# Fitting two helices against a Crp/Fnr regulator

A binder for this site has to cover a long strip of leucines and isoleucines while accommodating the asparagines and charged side chains scattered along it. The target is a Crp/Fnr family transcriptional regulator from Pseudomonadota, and the design is a 66-residue minibinder with two helices and a short tail. Every structure and outcome here is computed, and none is measured.

The target sequence: MSNALENMLRESLWARALTSEELDRVVQESHERAVPAGGFVVRRGEPADHWVGVMDGLLKMSVSLPDGRVSTFTGVTAGGWSGEGSLLSPGCWRYDGVALRPTRVACIPRHSFERLLASNIEFNRFLLLHINARLSLFIGLMEFDRLLGPDARVARCLASLFDPILYPRADRFVRLSQDEIGLLSAVSRQRANRALHALQRDGLLRVEHGGVEVLDLAGLRNYSGEATTAGRGPDPEALPGELVSPPSPRWP

The starting binder: RRRGGGDDDEDEEARQRALRTLRIALAADEAFMREFDEDPGRTPADVIAFMRALFFFRYSNDVVIG

Co-folded model of the target and the binder:
Amino acid sequence: MSNALENMLRESLWARALTSEELDRVVQESHERAVPAGGFVVRRGEPADHWVGVMDGLLKMSVSLPDGRVSTFTGVTAGGWSGEGSLLSPGCWRYDGVALRPTRVACIPRHSFERLLASNIEFNRFLLLHINARLSLFIGLMEFDRLLGPDARVARCLASLFDPILYPRADRFVRLSQDEIGLLSAVSRQRANRALHALQRDGLLRVEHGGVEVLDLAGLRNYSGEATTAGRGPDPEALPGELVSPPSPRWP
Amino acid sequence: RRRGGGDDDEDEEARQRALRTLRIALAADEAFMREFDEDPGRTPADVIAFMRALFFFRYSNDVVIG
């Protein structure tokens, strides 16, 4: 067991729902995998036998449609967890998880995940909160796809990486290349580049070597392609804070 | 022209169907969590069944979420 894997597991938000005994057992049962850029962390059609957390790197989750189109629905950065939907039922992965750069993942075995599901109601509550956050993200992405241009799509993609449930290790410096931002925003590299320069001109971020420094997160969240809308009152983007309650094991 | 009666209309209908599906799933999840927090008479089995229904609903409506 590497110190990095143990730290990833113990520092995860869901770990706060576990007893010391439960967490120690999960740590003992888990392993890590290293996957090169372009490699599959999970592959559609293979048995879904573990829950995936990104320790370091970048994971893109997507599915290919029968007509050859790819439906991209999320990036998973360090500290993020994904794949639980495929584990809620017997069977295989319903989508691909591809490493966009060299990536290390924490793998919690399906039997460990299922044990927590069956015995720890607060773990179940965390999963509902995680599902809720992801549903809200997808609604936003779908709404923006027609109403807003590429600049707004890039802005909101970057802002989404600061959701405290889905991306607990968010850092003001987002270590994504312009190519990676394009892939996650579903815009071409050229459009991502132009969007980033427009957002920088508006003072919302700074393009740096190796990434992007976010200067105004609220401005990115509310970006519509016009600077004047960024100066209005706060949007109701409050976290579902009342849904993340103190540990209170309420078993029947 | 393809945009007036063809692919553009079908794409828009698919988008609106997906949005309705996602909003229904979100509303159901929020309602379930609210009942959980206010009067949590649910068991782990009840929560698992609910989460499975959300997952199955998404795939049945051609909406994929991770």

Each round mutates the running best, which at first is the starting binder.

## The start of helix 2 and the face of helix 1

Round 1, Thr43→Ile + Pro44→His, scores far below the running best. The binder's Pro44 normally rests on the target's Ala118 and Ile121, with Thr43 just brushing the latter. The variant cannot be placed reliably, so neither mutation can be singled out.

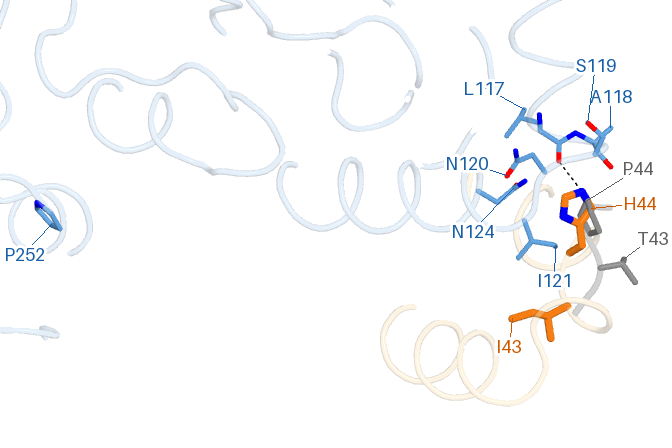
Thr43→Ile + Pro44→His near the target's Ala118 and Ile121, with old side chains in gray, new ones in orange and target residues in blue. Dashes in these pictures mark polar contacts in a single prediction; a bond that most other predictions lack is treated as absent in the text.

Round 2, Leu26→Lys, leaves the modelled interaction about as strong as before. Leucine lies against the target's Asn132, Leu135 and Ile139. Lysine still touches the two hydrophobic residues and hydrogen-bonds to the target's Asn132 and Ser136, so its long carbon chain probably stands in for leucine. Leu26 stays.

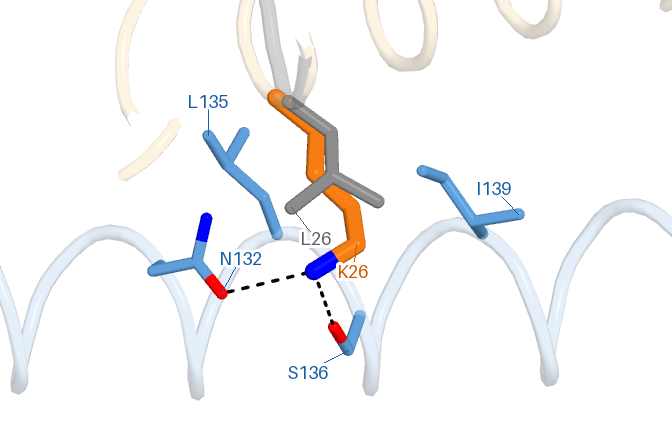
Leu26→Lys among the target's Asn132, Leu135, Ser136 and Ile139.

With Asp29→Phe + Pro40→Lys in round 3, the modelled interaction gets weaker. Position 29 loses its hydrogen bond to the target's Asn132 and reaches Leu128 and Ile131, while position 40 makes no lasting contact either way. The binder's Ala25 and Leu26 lose some packing, suggesting that the ring crowds them, though removing the loop proline could also matter.

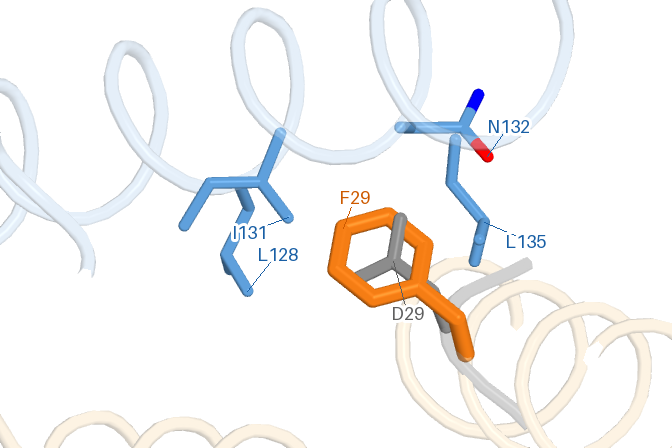
Asp29→Phe beside the target's Leu128, Ile131 and Asn132.

Round 4 tries Arg23→Tyr, which scores far below the running best. Arginine forms a salt bridge with the target's Glu143. Tyrosine hydrogen-bonds to that glutamate and leans on nearby Ile139, but a neutral side chain apparently cannot replace the charge pairing.

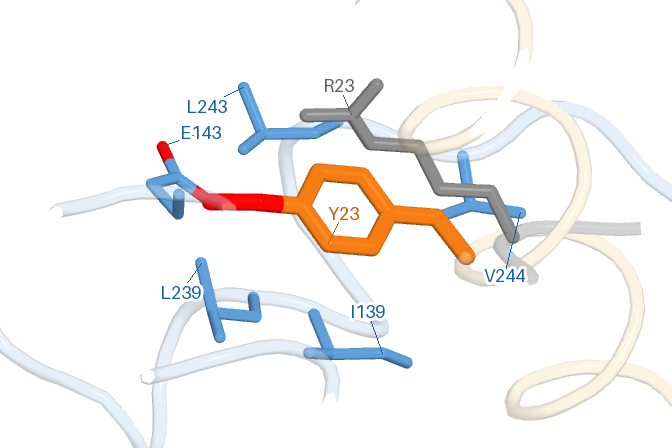
Arg23→Tyr with the target's Ile139 and Glu143.

In round 5, Glu12→Leu + Leu22→Arg makes the modelled interaction far weaker, and no dependable complex emerges. The pair removes a salt bridge to the target's Arg146 and puts a charge where leucine met the target's Phe138 and Ile139. Either could be responsible.

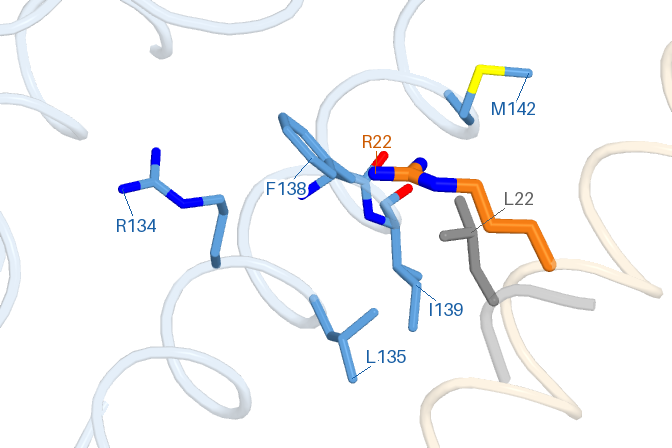
Leu22→Arg, overlaid on the earlier pose, near the target's Phe138 and Ile139.

Ala25→Phe, in round 6, scores far below the running best. Alanine sits against the target's Leu135, which the much larger ring only grazes, and the binder's Gly66 loses its backbone hydrogen bond to the target's Tyr95. There seems to be little room here.

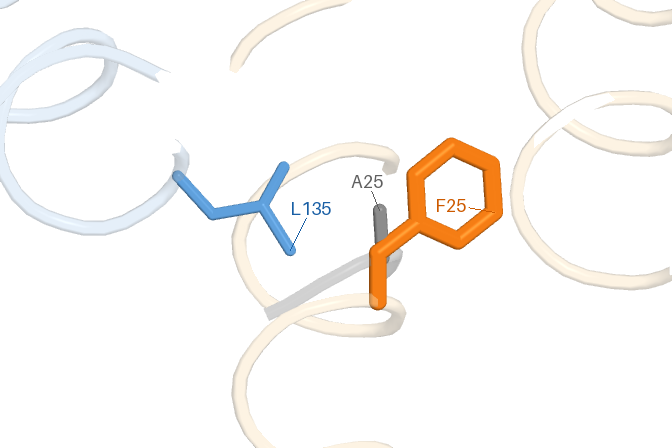
Ala25→Phe next to the target's Leu135.

Round 7, Leu26→Ile, scores about level with the running best and is not kept. Isoleucine retains leucine's partners and adds the target's Ser136. The binder shifts, gaining salt bridges from Asp7 and Asp11 to the target's Arg69 but losing hydrogen bonds from its own Asp29 and Gly66, changes that may cancel.

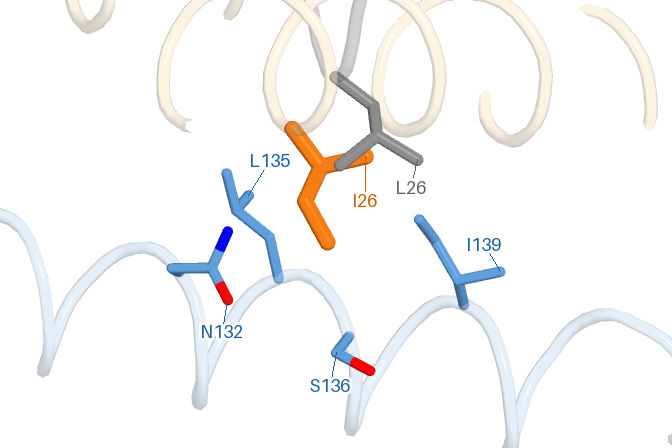
Leu26→Ile among the target's Asn132, Leu135, Ser136 and Ile139.

## The middle of the hydrophobic strip

With Val47→His in round 8, the modelled interaction becomes far weaker. Valine nestles against the target's Asn124 and Leu128, whereas the histidine variant finds no convincing placement. A bigger, more polar ring probably fits this spot poorly.

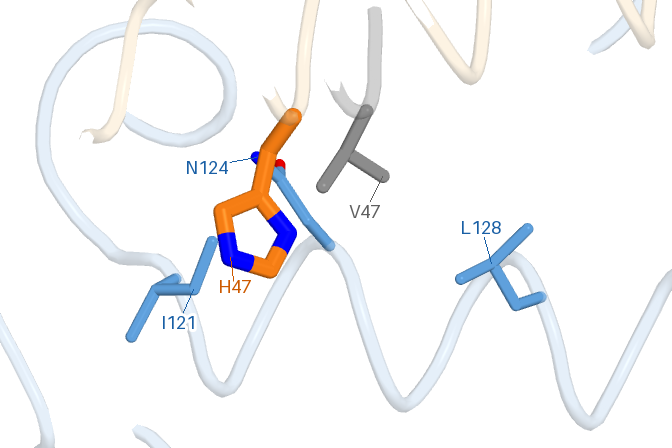
Val47→His, overlaid on the earlier pose, with the target's Ile121, Asn124 and Leu128.

Round 9, Asp29→Thr, scores above the running best and replaces it. Threonine still touches the target's Asn132 but lacks aspartate's hydrogen bond, so the contacts alone do not explain the gain. A small neutral side chain may be easier than a carboxylate to shield from water beside the hydrophobic strip.

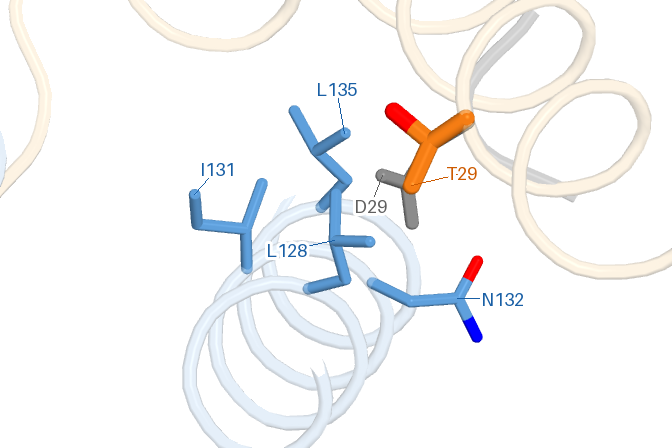
Asp29→Thr beside the target's Leu128, Ile131, Asn132 and Leu135.

Round 10 adds Leu22→Asn + Phe56→Asp, and the modelled interaction gets stronger, so both carry forward with Thr29. Position 22 trades the target's Phe138 for Leu135 and keeps Ile139, while position 56 lets go of the target's Ser89. The binder resettles: its Phe55 leaves the target's Arg94 and gains Leu88 and Ile131, and its Arg58 meets the target's Leu135. This repacking may supply the benefit, but the two mutations cannot be credited separately.

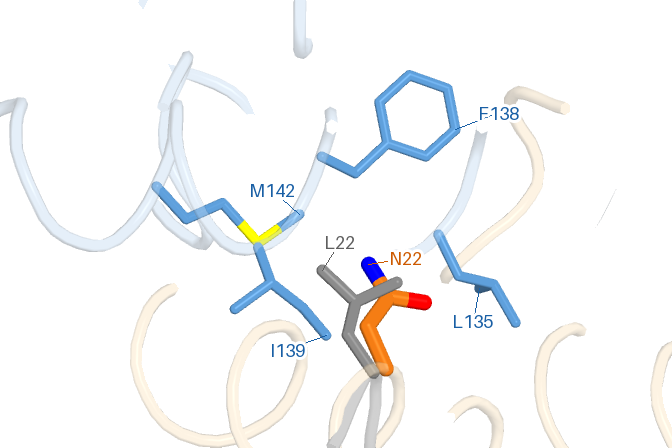
Leu22→Asn with the target's Leu135, Phe138 and Ile139.

## The connecting loop and the ends of helix 1

Round 11, Thr43→Val, scores far below the running best. Threonine only skims the target's Ile121, yet without it the binder has no reliable placement. Valine has nearly the same shape but no hydroxyl, which suggests that threonine caps the start of helix 2 and supports the binder's own fold.

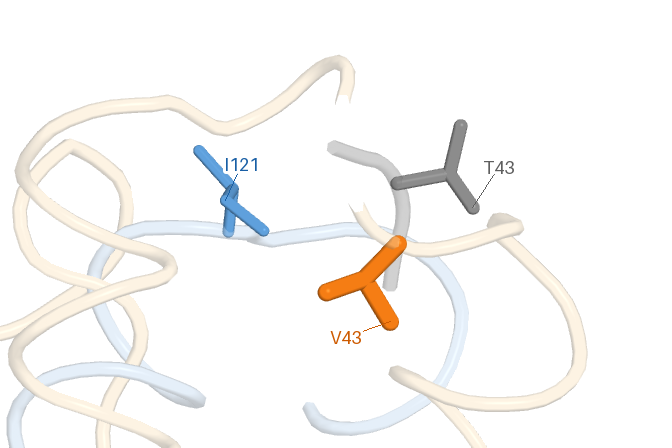
Thr43→Val, overlaid on the earlier pose, near the target's Ile121.

Glu10→Lys, in round 12, makes little difference and is set aside. Glutamate has no persistent partner, while the lysine variant gains a backbone hydrogen bond to the target's Arg69. Lost packing between the binder's Ala18 and the target's Met142 may offset it.

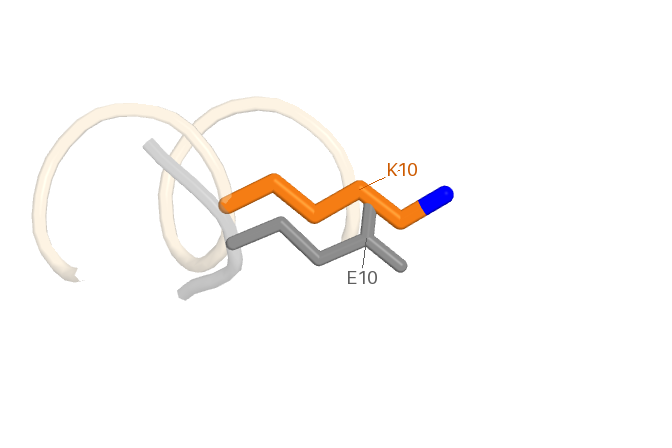
Glu10→Lys, with no target residue close enough to draw.

In round 13, Asn22→Val + Met33→Phe weakens the modelled interaction. Valine regains the target's Phe138, and position 33 swaps the target's Asn132 for Arg125 while keeping Leu128 and Leu129. The binder shifts, and its tail residue Ile65 comes away from the target's Met61, Ser62 and Val63. That distant loss may outweigh the local gains, though which mutation causes it is unclear.

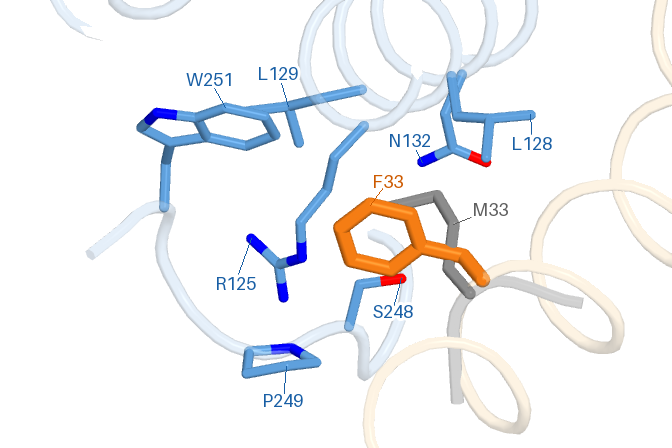
Met33→Phe among the target's Arg125, Leu128, Leu129 and Asn132.

Round 14, Asp37→Asn, scores on a par with the running best, and Asp37 stays. A salt bridge to the target's Arg125 becomes a hydrogen bond, which appears to be enough here.

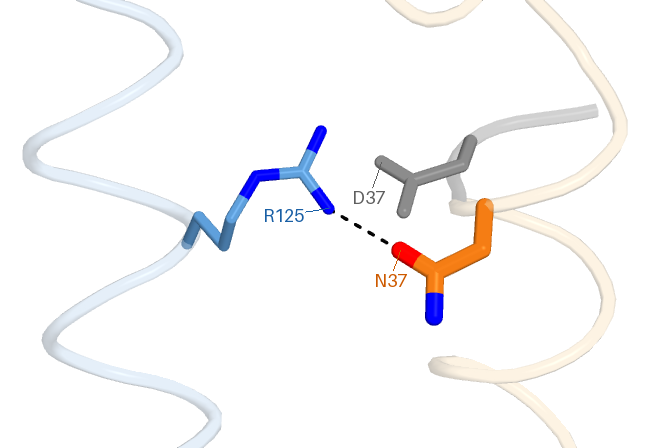
Asp37→Asn facing the target's Arg125.

With Glu30→Ser + Thr43→Ile in round 15, the modelled interaction is far weaker. The original residues make only glancing contact with the target's Asn132 and Ile121, respectively, and the variant yields no trustworthy complex. Round 11 makes the loss of Thr43 the likelier cause, but Ser30 is never tested alone.

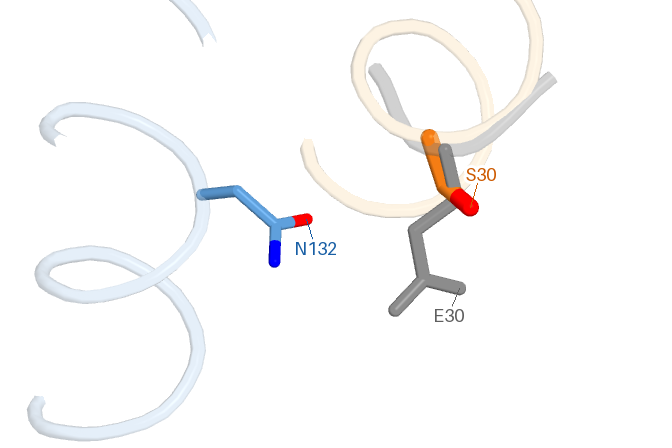
Glu30→Ser, overlaid on the earlier pose, near the target's Asn132.

## The whole interface

The best design is that of round 10, which carries Leu22→Asn + Asp29→Thr + Phe56→Asp. It scores far above the start, and its interface is predicted with confidence.

Its sequence: RRRGGGDDDEDEEARQRALRTNRIALAATEAFMREFDEDPGRTPADVIAFMRALFDFRYSNDVVIG

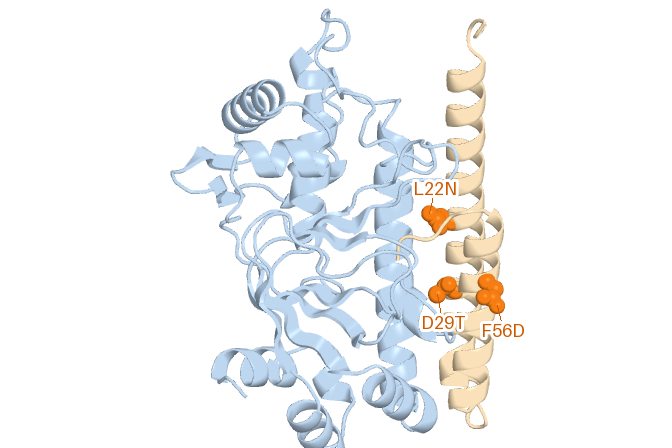
The final complex, with the target in pale blue, the binder in pale orange and side chains that differ from the start as orange spheres.

The predictions favor a binder that covers the target's hydrophobic strip with nonpolar side chains: Leu19, Leu26, Phe32, Met33 and Phe36 on helix 1, and Pro44, Val47, Ile48, Phe50, Met51 and Phe55 on helix 2. The tail's Val64 and Ile65 extend that coverage to the strand around the target's Val63. Many of these positions are never varied, so their roles rest on modelled contacts alone.

Among the binder's charges, the predictions favor keeping Arg23 opposite the target's Glu143. The binder's Glu12 pairs with the target's Arg146, while position 37 does about as well with a neutral hydrogen bond. Position 29 prefers small, neutral threonine, position 26 accepts leucine, isoleucine or lysine, and Asn22 and Asp56 are favored as a pair. The changes to avoid are a bulky ring at 25, histidine at 47 and a nonpolar replacement for Thr43, a residue that matters despite hardly touching the target.